The target is ferrous iron transport protein A from Comamonadaceae.

Target sequence: MRIHPEPLTTPSAAESSLSDLDVGVVGVVTRLQMPDAAAERGRVARLLELGFLPGETVRVLARGPAGGEPLAVRVGDATFALRSHEAQHVRVARLGDIHR

Starting antibody, with heavy and light chains each numbered sequentially: VH: DVQLQESGPSLVKPSQTLSLTCSVTGDTINQPSWSWIRKFPGNRLEYMGYVGLFGNTTYNPSLKSRISITRDTSKNQYYLDLNSVTTEDTATYYCANVNLEYWGQGTLVTVSA VL: DIVLTQSPATLSVTPGNSVSLSCRASQSVIWILHWYQQKSHESPRLLIKFTSQLVSGIPSRFSGSGSGTDFTLSINSVETEDFGMYFCQQDLFTPRTFGGGTKLEIK

Folding the sequences together gives this model.
């Protein structure tokens, strides 16, 4: 039997939200933060469908012209316009900090 | 920052597979993934697809199942295979990083009997 | 697919004069729209990203503006090295698409 009992995350590198990632810095998704409110769980499900999966590379490409929102976020070769509170559900570690 | 160079045959016969190599040099630490783009006669550009850090791919639906993009990370080489070509695939082919900031010089591939 | 319509197709200008190139998207791309220059026998060169962000090393005579569906690339005091093709590219919708181009040529 094949079991993959992995913890959701490891604290081997500094973890932050995608919304705090400096523009241009490549991150790797560590996990999605589950919201308390049931209405917000649909937003996390949508992020998973868009490709924000643990192990995937992401980066903030630009911040919006007024107020710093929305964020232009790249995952794979796709770009999404996310508000900061949406991006906060995506937890990341910087690729340069993941040394093995 | 990074340099890209396409290589491969300049002439391919119809129904054959067009195969190109992108060789990447320079500082790739923040460049985990790579794309192919082509420019047809008449100046129309078409984004073809992408290969990510872990070998995952996405392709322009216009190419359907004819396209394959692969990588050999140990060589910093990225490969385009386009199957069953016709004269309509005659174009200049470019590789680029995923953000389309760094481009190779391009290679003209002619599909002709 | 998102269609980007560039106009005019050809723009003839005397060096020293200023020009504006138009890109219109079939649906709103918010501000996720980029501009490239391509001279004969060269690869595309990114000039402007995200509507108005000038790429490092690009002369300040280039600027970009717009939002939603209507975007403009402006070149103040065109120089002889500026002649060539200009393409807009939208980066919000899959597949990523390019405009048909505007040829900037000497008058």
């Amino acid at each position: 039997m094949r079991i993959h009992p992995e913890p959701l995350t490891t604290p081997s590198a500094a973890e932050s939200s995608l919304s705090d990632l400096d523009v241009g810095v490549v991150g790797v998704v560590t996990r999605l933060q589950m919201p308390d409110a049931a209405a917000e769980r649909g937003r996390v499900a949508r992020l998973l469908e868009l490709g924000f999966l643990p192990g995937e590379t992401v980066r903030v490409l630009a911040r919006g012209p007024a107020g710093g929102e929305p964020l232009a976020v790249r995952v794979g070769d796709a770009t999404f316009a996310l508000r900061s509170h949406e991006a906060q559900h995506v937890r990341v570690a910087r690729l340069g900090d993941i040394h093995r | 920052d990074v340099q890209l160079q396409e290589s491969g045959p300049s002439l391919v016969k119809p129904s054959q597979t067009l195969s190109l190599t992108c060789s990447v040099t320079g500082d790739t630490i923040n460049q985990p993934s790579w794309s192919w783009i082509r420019k047809f006669p008449g100046n129309r550009l078409e984004y073809m697809g992408y290969v990510g850090l872990f070998g995952n791919t996405t392709y322009n639906p216009s190419l359907k199942s004819r396209i394959s993009i692969t990588r050999d990370t140990s060589k910093n080489q990225y490969y385009l295979d386009l199957n069953s070509v016709t004269t309509e695939d005659t174009a200049t082919y470019y590789c680029a990083n995923v953000n389309l900031e760094y481009w190779g010089q391009g290679t003209l591939v002619t599909v002709s009997a | 697919d998102i269609v980007l319509t560039q106009s005019p197709a050809t723009l003839s200008v005397t060096p020293g004069n200023s020009v504006s190139l138009s890109c219109r998207a079939s649906q709103s791309v918010i501000w996720i729209l980029h501009w490239y220059q391509q001279k004969s026998h060269e690869s595309p060169r990114l000039l402007i990203k995200f509507t108005s962000q000038l790429v490092s090393g690009i002369p300040s005579r280039f600027s970009g503006s717009g939002s939603g569906t209507d975007f403009t690339l402006s070149i103040n005091s065109v120089e002889t090295e500026d002649f060539g093709m200009y393409f807009c590219q939208q980066d919000l919708f899959t597949p990523r698409t390019f405009g048909g181009g505007t040829k900037l040529e000497i008058k």

All structures and binding outcomes here are computed predictions rather than measurements.

## Mutant 1

How does the starting design respond to changing heavy Asn99 to Asp and light Trp31 to Tyr?

Result: Predicted binding is far stronger, and this mutant becomes the running best. In CDR-H3, Asn99 hydrogen-bonds to target Arg74, whereas negatively charged Asp forms salt bridges with both Arg74 and Arg59. In CDR-L1, Trp31 rests against target Ala62, Gly64, Pro65, Pro70 and Ala72. Tyr keeps most of that packing and adds hydrogen bonds to the backbone of Ala62, Gly64, Pro70 and Ala72. Both changes plausibly help, but their shares cannot be separated.

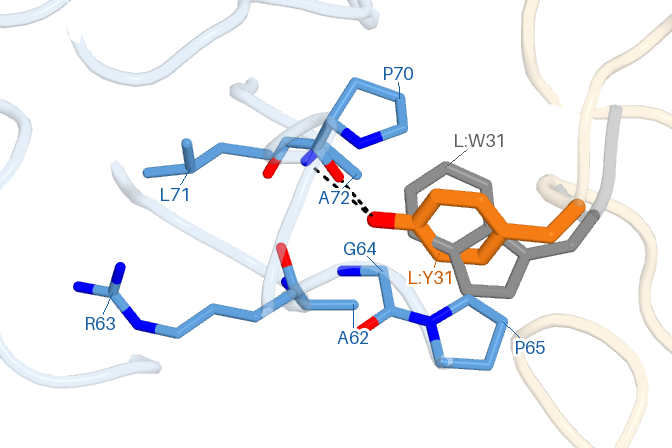
Light Trp31 to Tyr beside target Ala62, Gly64, Pro70 and Ala72, with the old side chain gray, the new one orange and target residues blue. The close-ups each come from a single predicted structure, whose polar contacts are dashed; only those that persist from model to model count as bonds in the text.

## Mutant 2

What happens when heavy Tyr50 changes to Asn in CDR-H2?

Result: The mutant ranks about level with the running best, which stays. Tyr50 lies against target Gly76 and Asp77. Asn instead hydrogen-bonds to Asp77, while heavy Tyr47 loses its own bond to that residue. These and other shifts may cancel out.

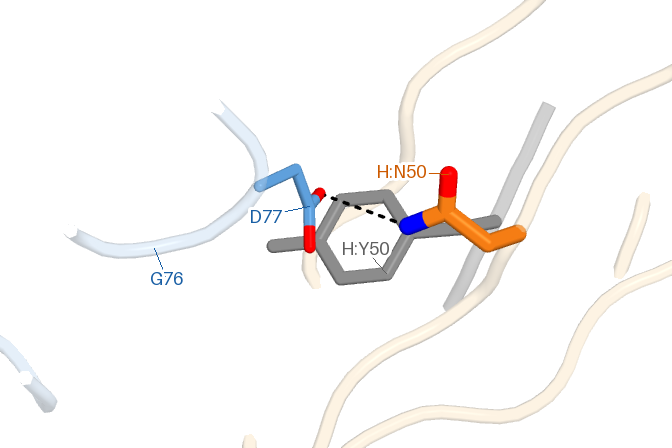
Heavy Tyr50 to Asn near target Gly76 and Asp77.

## Mutant 3

What follows from heavy Val98 to Arg together with light Thr94 to Val?

Result: The pair is computed to be highly unfavorable and is dropped. Val98 in CDR-H3 sits against target Arg74 and Asp77, while Thr94 in CDR-L3 only grazes Ala78. The mutant has no reliable pose, so its contacts are unknown. A long, positive side chain beside target Arg74 is one possible cause.

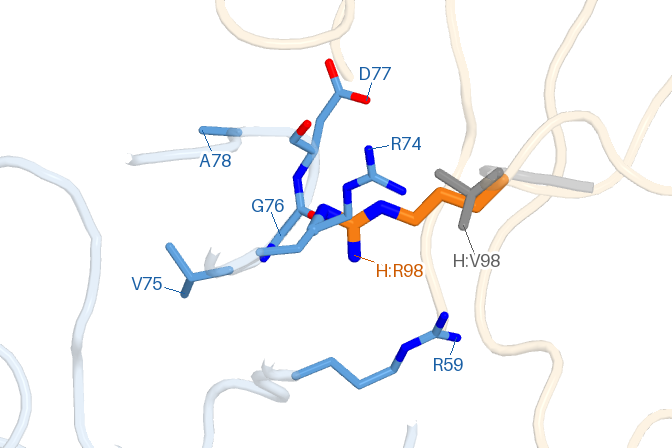
Heavy Val98 to Arg near target Arg59, Arg74 and Asp77.

## Mutant 4

How does heavy Phe54 to Glu fare in CDR-H2?

Result: It scores above the running best and replaces it. Phe54 only brushes target Gly55 and Thr57, whereas Glu lies against Met1. A charged side chain may suit this lightly engaged position better than a hydrophobic ring.

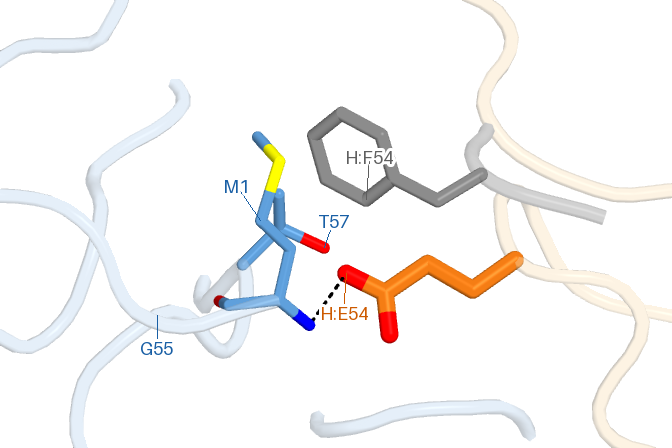
Heavy Phe54 to Glu near target Met1, Gly55 and Thr57.

## Mutant 5

What does heavy Thr58 to Asn do in CDR-H2?

Result: Predicted binding is essentially unchanged, so Thr stays. Thr58 packs against target Asp77, and Asn hydrogen-bonds to it. As in mutant 2, a new bond to Asp77 brings no clear gain.

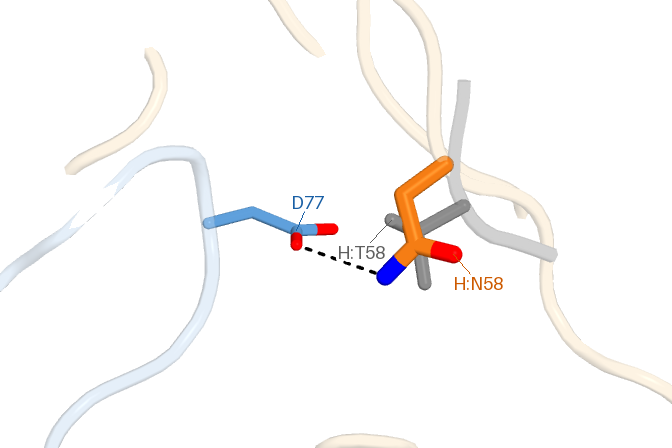
Heavy Thr58 to Asn beside target Asp77.

## Mutant 6

Where does the design rank with heavy Tyr50 to Leu and light Gln53 to Ile?

Result: It ranks worse, and neither change is kept. Leu retains Tyr50's contact with target Asp77 but not Gly76, and heavy Val98 loses touch with Asp77. In CDR-L2, Ile gives up Gln53's faint contact with target Ala62. Thinner packing may be responsible, though neither change is isolated.

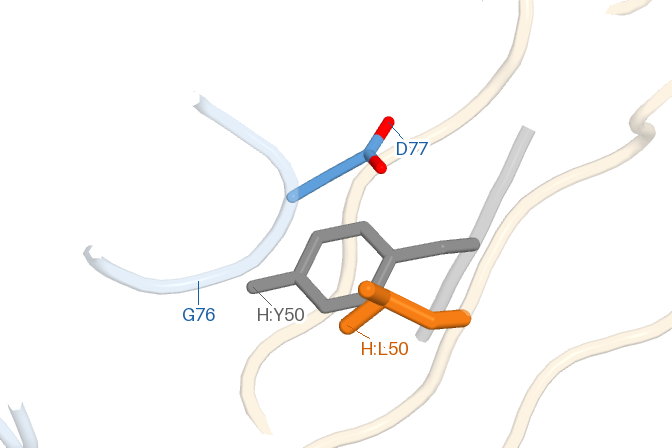
Heavy Tyr50 to Leu near target Gly76 and Asp77.

## Mutant 7

What comes of combining heavy Tyr50 to Phe with light Tyr31 to Trp, Leu92 to Val and Arg96 to Thr?

Result: Predicted binding is much weaker, and the running best stands. Phe preserves the packing on target Gly76 and Asp77, and Val92, like Leu, skims Thr79. Thr96 removes a positive charge near target Arg74, which should relieve repulsion. Trp31, however, loses Tyr's backbone hydrogen bonds and its packing on target Ala62, Arg63 and Pro65. That loss is the likeliest cause, although the changes come together.

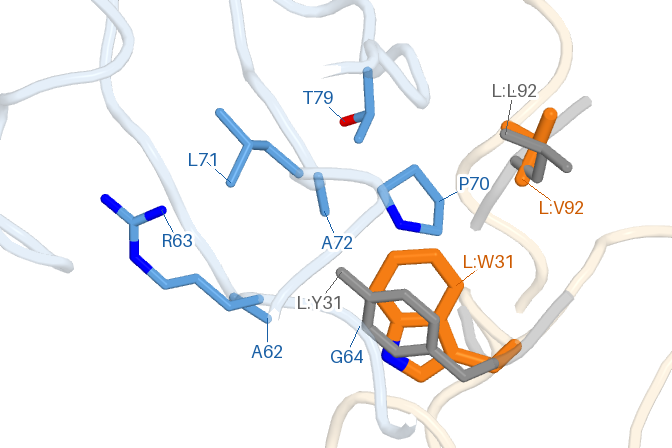
Light Tyr31 to Trp and Leu92 to Val near target Ala62, Gly64, Pro70, Ala72 and Thr79.

## Mutant 8

What is the effect of heavy Gln31 to Ser, Pro32 to Asn, Ser33 to Asn and Asn56 to Arg?

Result: The set is computed to be favorable and becomes the running best. None of the old residues holds a steady target contact. The new CDR-H1 residues lightly touch the target's N-terminal residues, and Arg56 in CDR-H2 forms a salt bridge with target Glu56. This charge pair may outweigh the packing lost by heavy Thr58 and Val98, but it is not tested alone.

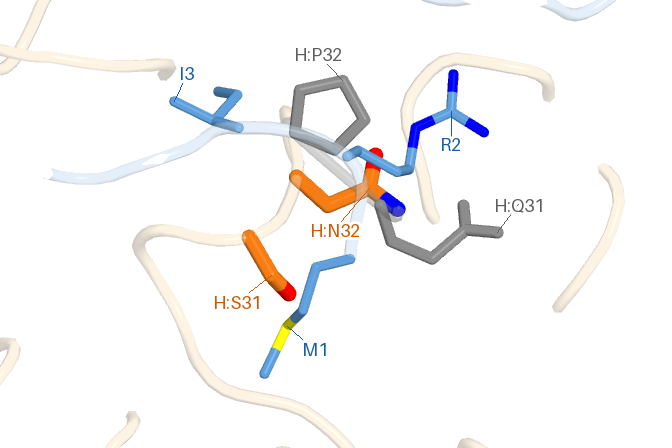
Heavy Pro32 to Asn and Gln31 to Ser near target Met1, Arg2 and Ile3.

## Mutant 9

How do heavy Tyr50 to Ser and light Leu92 to Phe compare with the running best?

Result: They score far below it and are discarded. Ser hydrogen-bonds to target Asp77 but loses Tyr's contact with Gly76. In CDR-L3, Phe presses on target Ala81, which Leu only grazes. The pose also shifts, so altered side-chain sizes may disturb the overall fit.

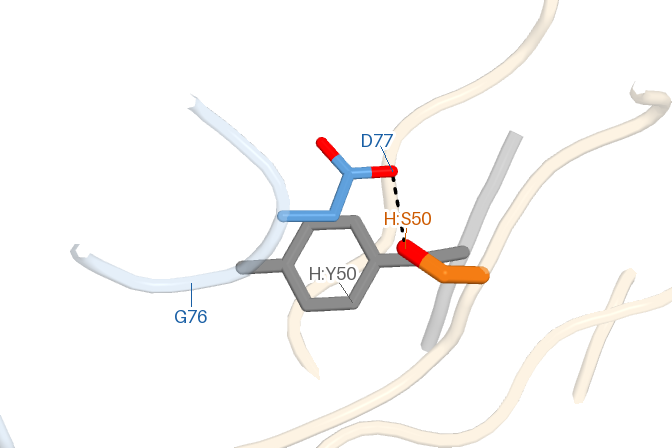
Heavy Tyr50 to Ser near target Gly76 and Asp77.

## Mutant 10

What happens with heavy Leu53 to Phe and Asp99 to Arg, plus light Phe50 to Leu and Thr94 to Phe?

Result: The mutant ranks far worse and is set aside. No dependable pose emerges. Leu53 and Thr94 have little or no target contact to lose, but Phe50 in CDR-L2 covers target Leu61, Ala62 and Ala72. Asp99 pairs with target Arg59 and Arg74, so reversing its charge probably turns attraction into repulsion, though the other changes may contribute.

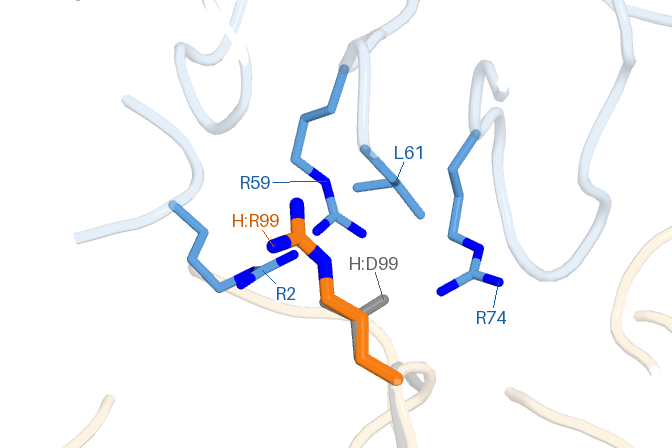
Heavy Asp99 to Arg, laid onto the earlier design's pose, near target Arg59 and Arg74.

## Mutant 11

What does heavy Ser31 to Asn do in CDR-H1?

Result: The two designs score about the same, and Ser remains. It brushes target Met1, Arg2 and Ile3, while Asn makes no lasting contact, suggesting that those touches matter little.

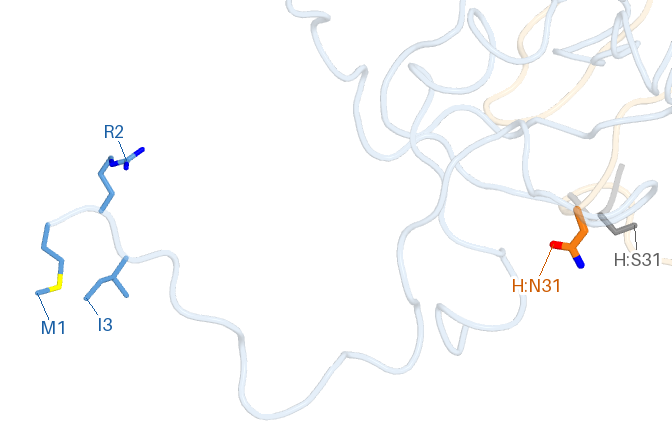
Heavy Ser31 to Asn near target Met1, Arg2 and Ile3.

## Mutant 12

How does heavy Leu53 to Ile fare alongside light Ile30 to Met, Ile32 to Tyr and Gln53 to Val?

Result: Predicted binding is far weaker, so none is adopted. In CDR-L1, Ile30 rests on target Pro70, and Ile32 on Ala72 and Thr79. The other two positions hardly engage the target. Longer or bulkier side chains might crowd this patch, but without a trustworthy pose the cause is uncertain.

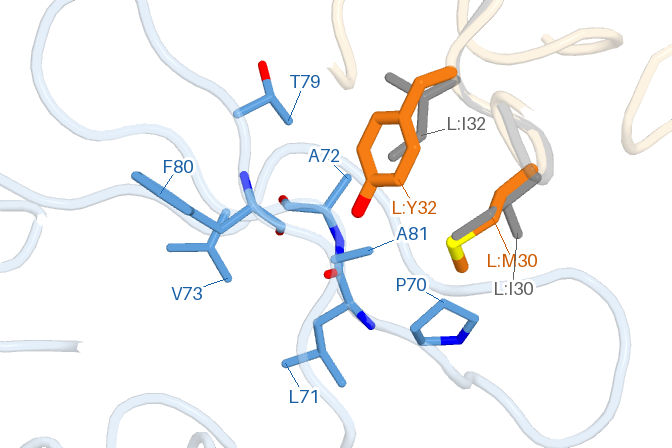
Light Ile32 to Tyr and Ile30 to Met, laid onto the earlier design's pose, near target Pro70, Ala72 and Thr79.

## Mutant 13

What follows from heavy Val98 to Ile with light Leu92 to Asn?

Result: This combination is computed to be strongly unfavorable, and the running best holds. Ile leans on target Arg74, whereas Val contacts Asp77. Asn92, like Leu, barely reaches target Thr79 and Ala81, but neighboring light Asp91 loses its backbone hydrogen bond to Thr79. Either change may unsettle the fit around Arg74.

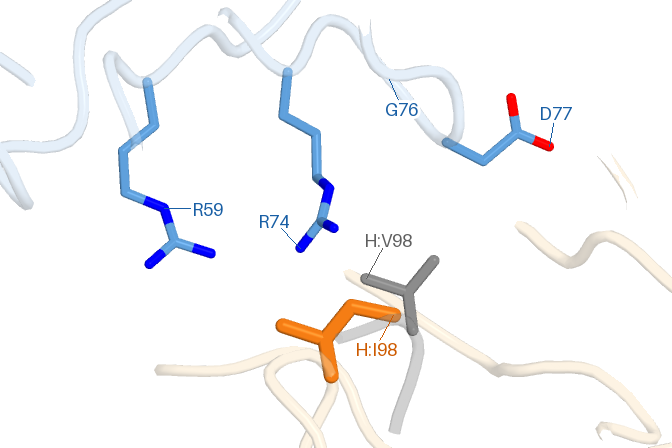
Heavy Val98 to Ile near target Arg74 and Asp77.

## Mutant 14

Where does heavy Tyr50 to Lys rank?

Result: It ranks far worse, so Tyr stays. Lys touches target Asp77 without forming a salt bridge and loses Gly76. Asn also gives up Gly76 at no evident cost in mutant 2, so the contacts do not explain the drop.

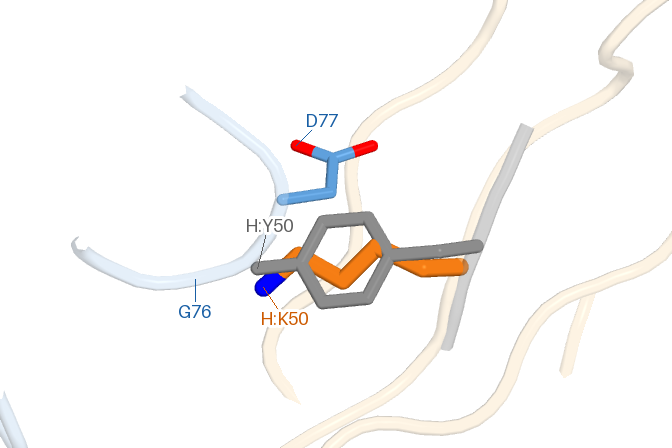
Heavy Tyr50 to Lys near target Gly76 and Asp77.

## Mutant 15

What comes of heavy Ser31 to Gly with light Ile30 to Tyr, Phe50 to Ile and Thr94 to Gly?

Result: The mutant scores well below the running best and is not kept. The pose shifts, and the glycines make little or no target contact. Tyr30 keeps target Pro70 and reaches Ala81, but Ile50 holds only Ala62, losing Phe's contacts with Leu61 and Ala72. Reduced hydrophobic coverage may contribute.

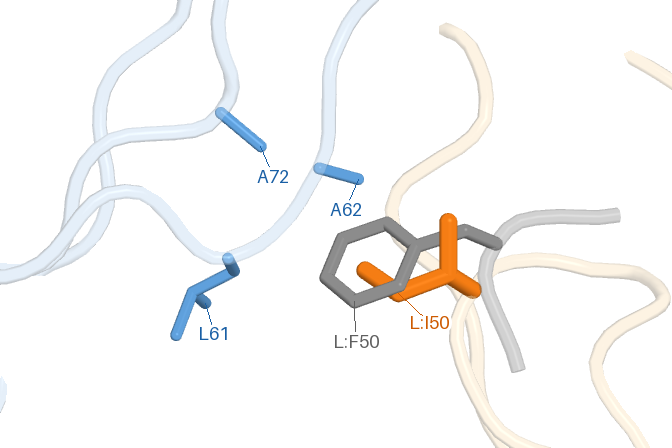
Light Phe50 to Ile near target Leu61, Ala62 and Ala72.

## The final design

Mutant 8, which carries the changes from mutants 1 and 4, is the overall best. It ranks far better than the start, and its interface is predicted with confidence.

Final sequence: VH: DVQLQESGPSLVKPSQTLSLTCSVTGDTINSNNWSWIRKFPGNRLEYMGYVGLEGRTTYNPSLKSRISITRDTSKNQYYLDLNSVTTEDTATYYCANVDLEYWGQGTLVTVSA VL: DIVLTQSPATLSVTPGNSVSLSCRASQSVIYILHWYQQKSHESPRLLIKFTSQLVSGIPSRFSGSGSGTDFTLSINSVETEDFGMYFCQQDLFTPRTFGGGTKLEIK

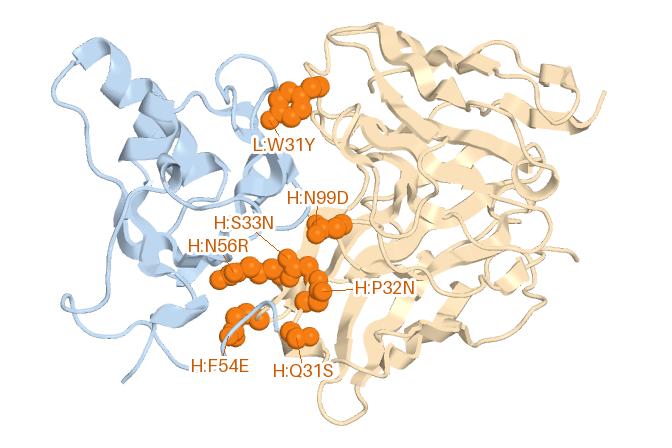
The final complex, with the target pale blue, the binder pale orange and side chains that differ from the start as orange spheres.

## What this target wants

The predictions favor complementary charges: heavy Asp99 facing target Arg59 and Arg74, light Asp91 facing Arg74, and heavy Arg56 facing Glu56. They also favor Glu over Phe at heavy position 54.

On the target patch from Leu61 to Ala72, the favored design uses light Tyr31 for both packing and backbone hydrogen bonds, supported by aromatic light Phe50 and aliphatic light Ile30 and Ile32. Heavy Tyr47, Tyr50 and compact Val98 surround target Asp77, where Asn at heavy 50 or 58 is tolerated without gain.

The predictions argue against Lys at heavy 50. Less certainly, because these changes come in groups, they disfavor Arg at heavy 98 or 99, Trp at light 31, bulkier residues at light 30 and 32, and losing the ring at light 50.